# Tuning a minibinder against polynucleotide kinase

The starting design was a 90-residue minibinder that laid two helices across a mostly helical surface of its target, polynucleotide kinase. All structures and outcomes here were computed, not measured: each change in binding reflects how a structure prediction model rated that variant's interface.

Target sequence: MLNKPTMFIMLGLPGSGKSTYVNTHFVPAGVQVLCADDLRLAHGHKFYGPLEQQIHGMLYTLARAHMLRGLDVVVDECTVRTSYVQRWVRLAEDMGYNVKVIHLKTPKEVCVERRKTVTPDFPLDVIDMKERDLVRNLPDIKAMLNPEEYMEVE

Starting binder: MSKEKILKTFEKYAKALEKLSLEEGEIIIKFMAQGMKHNNAEPKLDVDENGNPVIKFTFDFDGEKRTLNMKGDKEFLEKVLKKFEKYLKQ

Predicted structure:
């Protein structure tokens, strides 16, 4: 019969290629993309702190709406926080969805070079900070998942 | 390029609203209205090429008009449009 639908959660450093991966593997397959940058752009912002809670709340509302339609979704965010991943996993469980975390393991040095090329003004020390946070948080993220729900991509 | 991403985002809002009750969708309507103000977008009750009711959202990107449609039964769309009009005034 029909397979249970899936929520994909992208994990990786800034510059790791999450958007390229999503555009290559998920968009052609009809997977609905949940991306905070798209919402920011639609409201005239790159990043604006007072709006950020509304942006993330709206991502959850859009995700739920797509999931009520039985559609696969992919969360394309640069989050390394355990609490953000946990909220997405809980939503997938509540909606009866499979969950798959896809960790792009692109080396930090490659991420830095890609960011210099694409976004010259990007604060590169953010990549270092995100790497440290990811290393610290990854065990907790993996602990909330079954082994088959976590996949590394080199 | 930017315009196309913005339109695709609003299309996602509309598609989400098509599957929600008015109560469930009101937060999307409010949020979408905020973005519509920024993009000079206006909603209007209309019909598609098959005569089915739609809300047509018309965006004005510096004189370039672009549109997208939200489908639904007429009574539901009238209620949604009323909510958009409320939030566009704020």
């Amino acid at each position: 019969m029909l397979n249970k639908p899936t929520m994909f959660i992208m994990l990786g450093l800034p510059g790791s290629g999450k958007s390229t991966y999503v555009n290559t593997h998920f968009v052609p397959a009809g997977v609905q993309v949940l991306c905070a940058d798209d919402l920011r752009l639609a409201h005239g912002h790159k990043f604006y702190g007072p709006l950020e809670q509304q942006i993330h709340g709206m991502l959850y509302t859009l995700a739920r709406a797509h999931m009520l339609r039985g559609l696969d979704v992919v969360v394309d965010e640069c989050t390394v926080r355990t609490s953000y991943v946990q909220r997405w996993v809980r939503l997938a469980e509540d909606m009866g969805y499979n969950v798959k975390v896809i960790h792009l393991k692109t080396p930090k040095e490659v991420c830095v070079e890609r960011r210099k090329t694409v976004t010259p003004d990007f604060p590169l020390d953010v990549i270092d900070m995100k790497e440290r946070d990811l290393v610290r948080n990854l065990p907790d993220i993996k602990a909330m998942l079954n082994p088959e729900e976590y996949m590394e991509v080199e | 390029m930017s315009k196309e991403k913005i339109l695709k985002t609003f299309e996602k809002y509309a598609k989400a609203l098509e599957k929600l009750s008015l109560e469930e969708g009101e937060i999307i309507i409010k949020f979408m209205a905020q973005g519509m103000k920024h993009n000079n977008a206006e909603p209007k009750l209309d019909v598609d090429e098959n005569g089915n009711p739609v809300i047509k959202f018309t965006f004005d990107f510096d004189g370039e008009k672009r549109t997208l449609n939200m489908k639904g039964d007429k009574e539901f769309l009238e209620k949604v449009l009323k909510k958009f009009e409320k939030y566009l005034k704020q």

The binder's first helix ran from target Leu41 and Ala42 past Leu62 to Arg69. Its second helix covered target Met58 and Thr61 and extended to His43 and Gly44. Each variant was made from, and compared with, the best design so far, called the parent. All edits were to the binder.

## Around target Ala42 and the supporting fold

Thr9→Ala shortened a first-helix residue that rested against target Leu39 and Ala42. Predicted affinity fell. The model could not place the binder with confidence, so the loss of threonine's close fit is only a possible explanation.

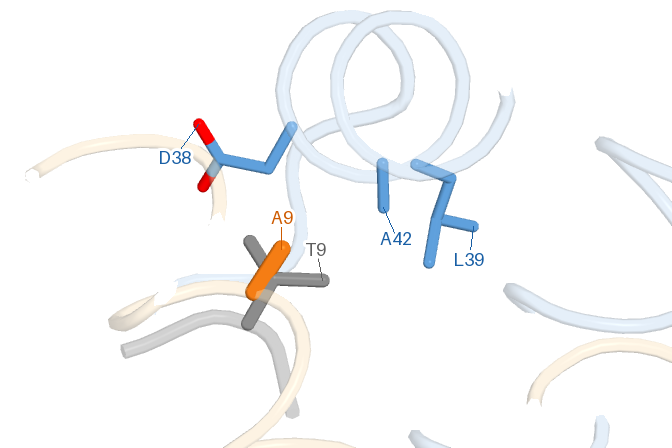
Thr9→Ala, with the old side chain in gray, the new one in orange, and target Asp38, Leu39 and Ala42 in blue. Only one of the repeated predictions is pictured each time, with dashes for its possible hydrogen bonds; the description keeps to bonds found in a majority of the models.

Gly35→Asn added a side chain where the second helix just grazed target Ala42 and His43. The predicted effect was strongly negative. No reliable binding arrangement emerged, perhaps because the helix passed too close to the target to accommodate asparagine.

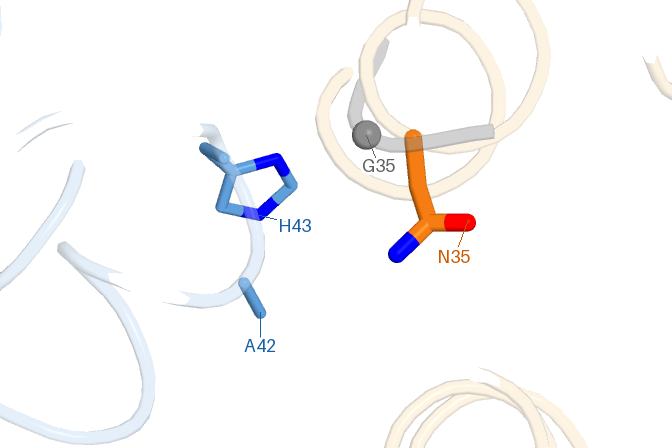
Gly35→Asn beside target Ala42 and His43.

Phe59→Lys changed a residue on the binder's second strand that had no consistent contact with the target. This variant came out far behind in the prediction, and its placement was uncertain. Interface contacts do not explain this, though replacing an aromatic ring with a charge may have disturbed the fold.

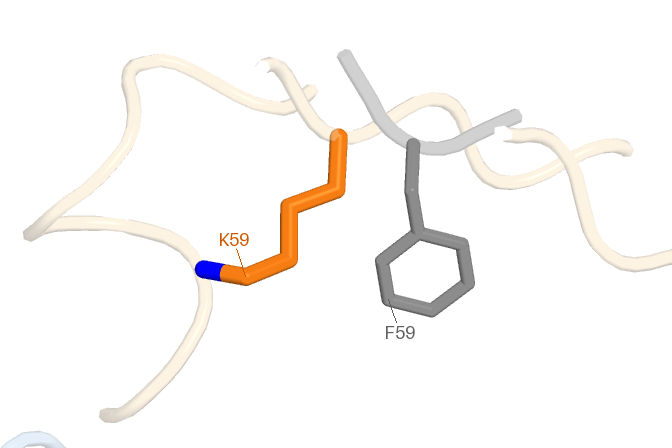
Phe59→Lys, with no target residue near enough to draw.

Thr9→Arg put a long, charged side chain where threonine met target Leu39 and Ala42. The edit was expected to hurt. The complex was not confidently modelled, but with alanine also disfavored, this nonpolar spot seemed to suit a compact, branched residue.

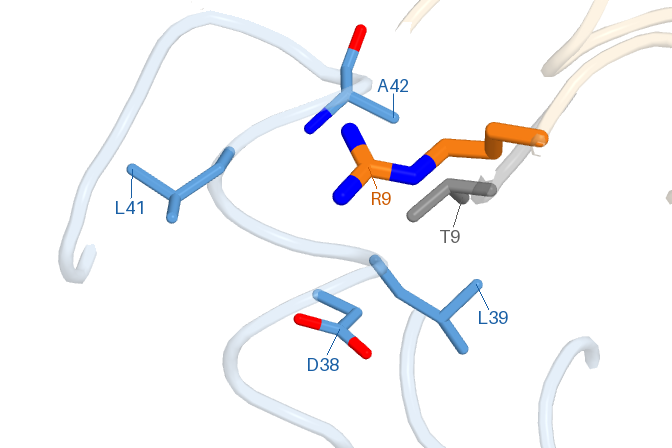
Thr9→Arg near target Asp38, Leu39, Leu41 and Ala42.

His38→Lys altered a second-helix residue lying against target His43 and Gly44. Predicted affinity hardly moved, and the edit was not kept. Lysine retained only the His43 contact, suggesting that touching Gly44 added little.

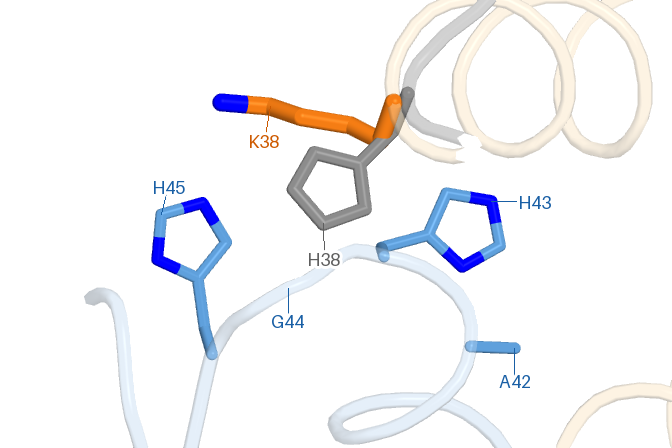
His38→Lys alongside target His43 and Gly44.

Ile6→Phe enlarged a first-helix side chain that touched target Leu41 and Ala42. Predicted affinity dropped sharply, and the model found no dependable placement. Both residues are hydrophobic, so the ring's size or shape was the likely problem.

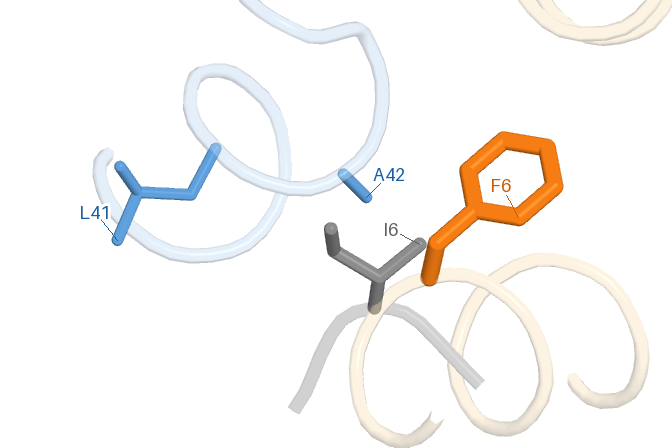
Ile6→Phe next to target Leu41 and Ala42.

Lys5→Leu removed the charge from a neighboring residue that leaned on target Leu41. The predicted effect was neutral, leaving the starting design as the parent. Leucine touched the same residue, probably doing what the hydrocarbon stem of lysine had already done.

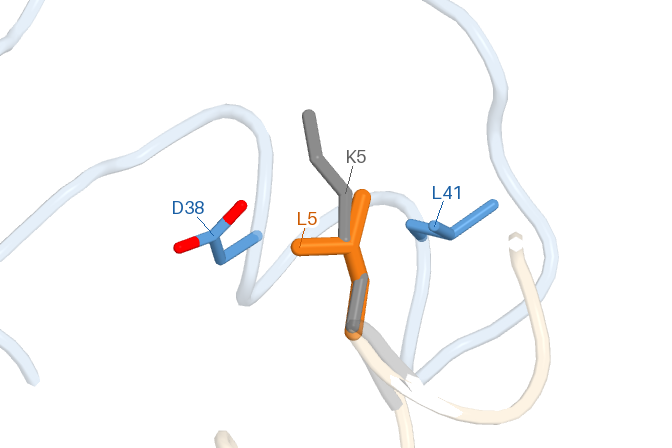
Lys5→Leu with target Asp38 and Leu41.

## Along the first helix

Tyr13→Trp expanded the ring that contacted target Leu39 and Leu62. The variant finished about level in the prediction and was set aside. Tryptophan additionally reached target Ala42 and Met58, and binder Ile27 and Ile28 gained contacts. However, binder Thr9 lost target Leu39, and binder Lys12 lost its hydrogen bond to target Val33, so gains and losses may have cancelled.

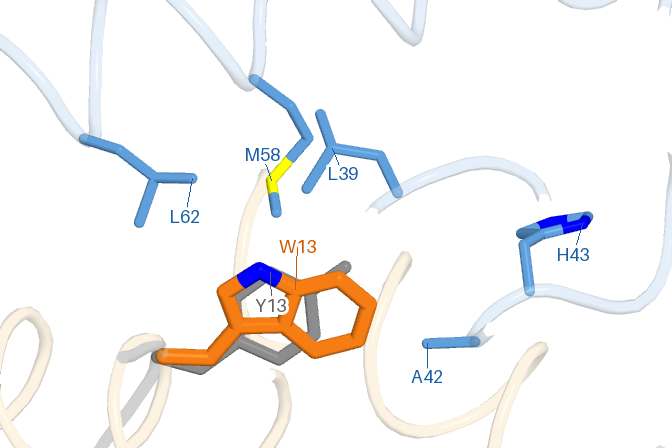
Tyr13→Trp among target Leu39, Ala42, Met58 and Leu62.

Lys12→Gln replaced a residue that hydrogen-bonded to the backbone of target Val33 and formed a salt bridge with target Asp38. Predicted affinity rose greatly, and this variant became the parent. Glutamine kept the backbone bond, settled against target Leu62 and His66, and hydrogen-bonded to His66. Its neutral amide can both donate and accept hydrogen bonds, a fit that apparently outweighed losing the salt bridge and contacts from binder Leu20 and Phe31 to target Ala65 and Leu39, respectively.

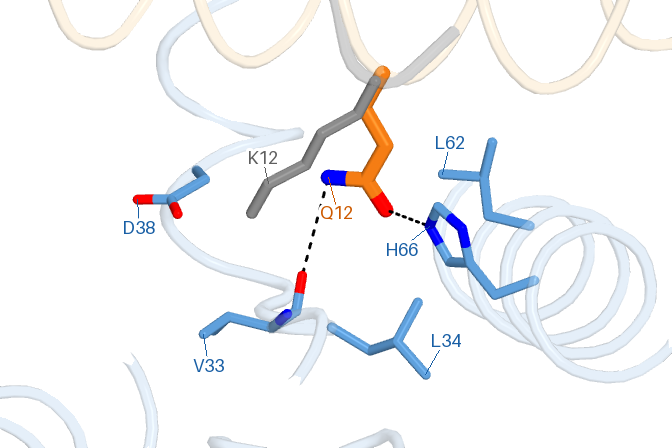
Lys12→Gln amid target Val33, Asp38, Leu62 and His66.

Thr9→Arg was made on the Gln12 parent, where threonine still touched target Leu39 and Ala42. Here the predicted effect was severely negative. Again the binder had no trustworthy position, consistent with arginine being too large or too charged for this site.

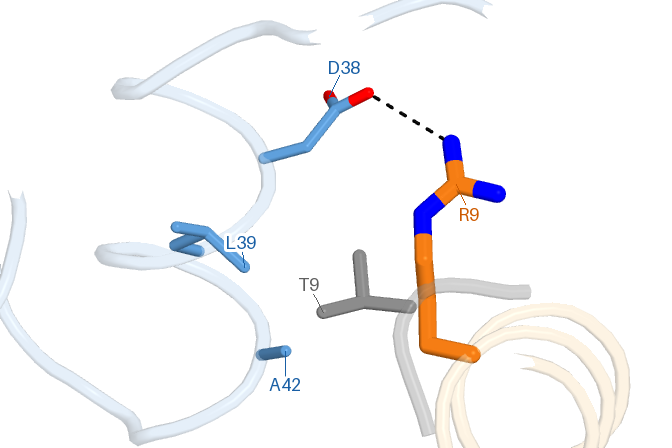
Thr9→Arg on the Gln12 parent, near target Asp38, Leu39 and Ala42.

Lys19→Val edited the end of the first helix, where lysine lay against target Arg69. The variant came out ahead in the prediction, so Val19 joined Gln12 in the parent. Valine touched both Ala65 and Arg69 of the target. Binder Lys15 gained a backbone hydrogen bond to that arginine, binder Glu18 formed a salt bridge with it, and binder Leu20 regained target Ala65. Removing a positive charge beside arginine and adding nonpolar contact could both have contributed.

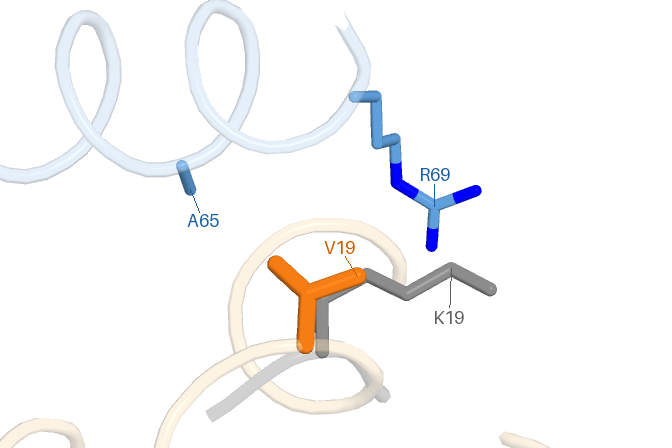
Lys19→Val facing target Ala65 and Arg69.

Gln12→Lys restored the original residue where glutamine engaged target Val33, Leu62 and His66. Predicted affinity declined, and Gln12 stayed. Lysine held only the Val33 backbone bond, supporting the idea that glutamine's advantage came from Leu62 and His66.

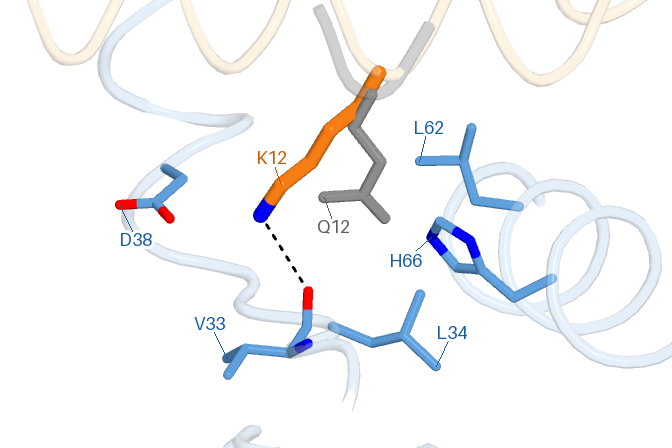
Gln12→Lys with target Val33, Asp38, Leu62 and His66.

## The two ends of the interface

Gly35→His placed a ring where glycine had only brushed target Ala42 and His43. It was expected to hurt badly. Histidine contacted Ala42 and hydrogen-bonded to its backbone, but binder Lys5 and Ile6 lost target Leu41, and Ile6 also lost Ala42. Together with the asparagine result, this suggested that bulk here pries the binder away, even when it makes a bond of its own.

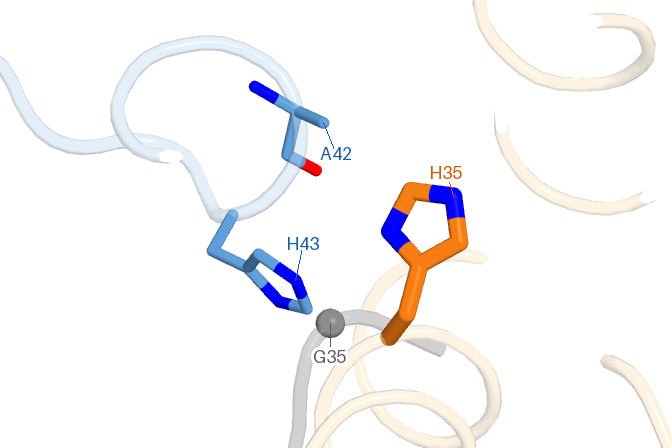
Gly35→His beside target Ala42 and His43.

Ser2→Asp added a negative charge at the start of the first helix, where serine touched target Leu41. Predicted affinity was essentially unchanged, and serine remained. Aspartate made the same contact, so this edge seemed indifferent to the swap.

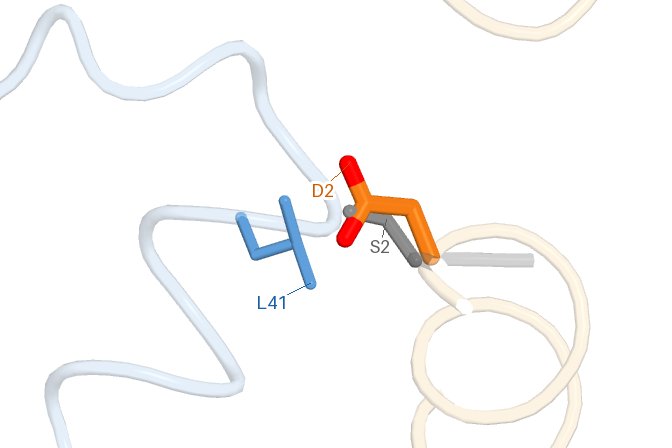
Ser2→Asp next to target Leu41.

Val19→Gln introduced a longer, polar side chain where valine met target Ala65 and Arg69. The variant trailed the parent in the prediction. Glutamine touched only Arg69, and the bonds from binder Lys15 and Glu18 to that arginine disappeared. Since glutamine is also uncharged, valine's advantage over lysine probably involved its compact, nonpolar shape.

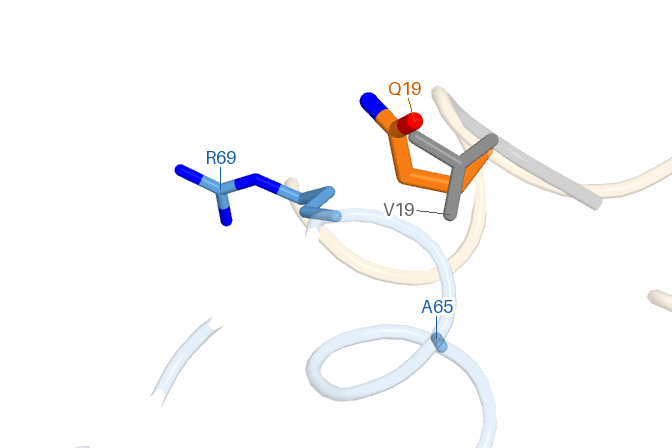
Val19→Gln facing target Ala65 and Arg69.

## The patch around target Leu39 and Met58

Phe31→Ile trimmed a second-helix residue that contacted target Leu39, His43, Leu51, Gln54 and Met58 and made a backbone hydrogen bond to His43. The edit was expected neither to help nor to hurt, and was not carried forward. Isoleucine touched only His43, Gln54 and Met58, which was apparently enough.

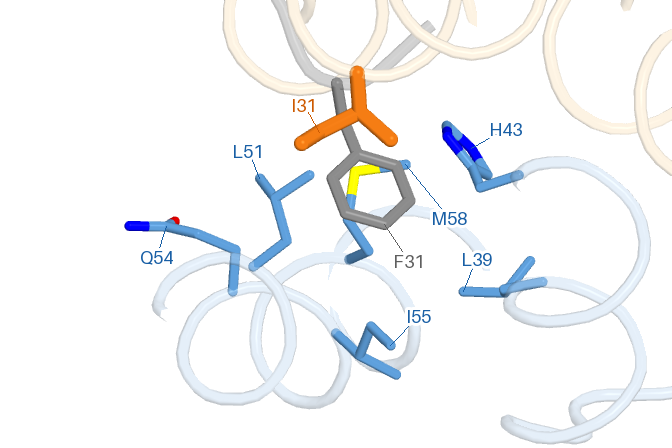
Phe31→Ile among target Leu39, His43, Leu51, Gln54, Ile55 and Met58.

Tyr13→Phe removed the hydroxyl from a ring that, in this parent, sat against target Leu39, Met58 and Leu62. The predicted effect was positive, and the edit was kept. Phenylalanine retained those partners, while binder Ile27 reached target Met58 and binder Gln34 hydrogen-bonded to target His43. Binder Thr9 lost target Leu39, and binder Lys15 and Glu18 released target Arg69. A fully nonpolar ring plausibly suited this greasy patch better than tyrosine or the bulkier tryptophan, each of which carries a polar group.

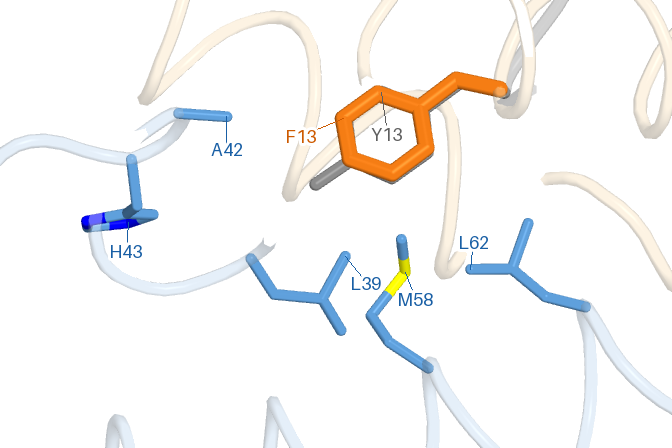
Tyr13→Phe with target Leu39, Met58 and Leu62.

## The whole interface

The best design carried Lys12→Gln + Tyr13→Phe + Lys19→Val. It came out far ahead of the start in the prediction, with a confidently modelled interface.

Final binder: MSKEKILKTFEQFAKALEVLSLEEGEIIIKFMAQGMKHNNAEPKLDVDENGNPVIKFTFDFDGEKRTLNMKGDKEFLEKVLKKFEKYLKQ

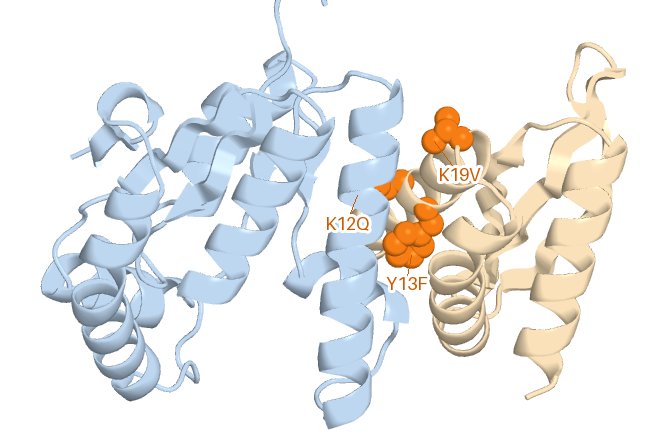
The final complex, with the target in pale blue, the binder in pale orange, and the side chains that differ from the start as orange spheres.

For this target, the predictions favored a neutral amide at binder position 12, linking the target's Val33 backbone and His66. They also favored phenylalanine at 13 against target Leu39, Met58 and Leu62, and a compact hydrophobic residue at 19 beside target Ala65 and Arg69. Binder Ile27, Ile28 and Phe31 completed the nonpolar cover around target Met58, with isoleucine tolerated at 31. Binder positions 2, 5 and 38 each accepted the one alternative tried, without predicted gain.

Near target Ala42, the predictions favored a close fit from binder Ile6, Thr9 and Gly35. They argued against a ring at 6, alanine or arginine at 9, added bulk at 35, long polar side chains at 19, and lysine in place of binder Gln12 or Phe59.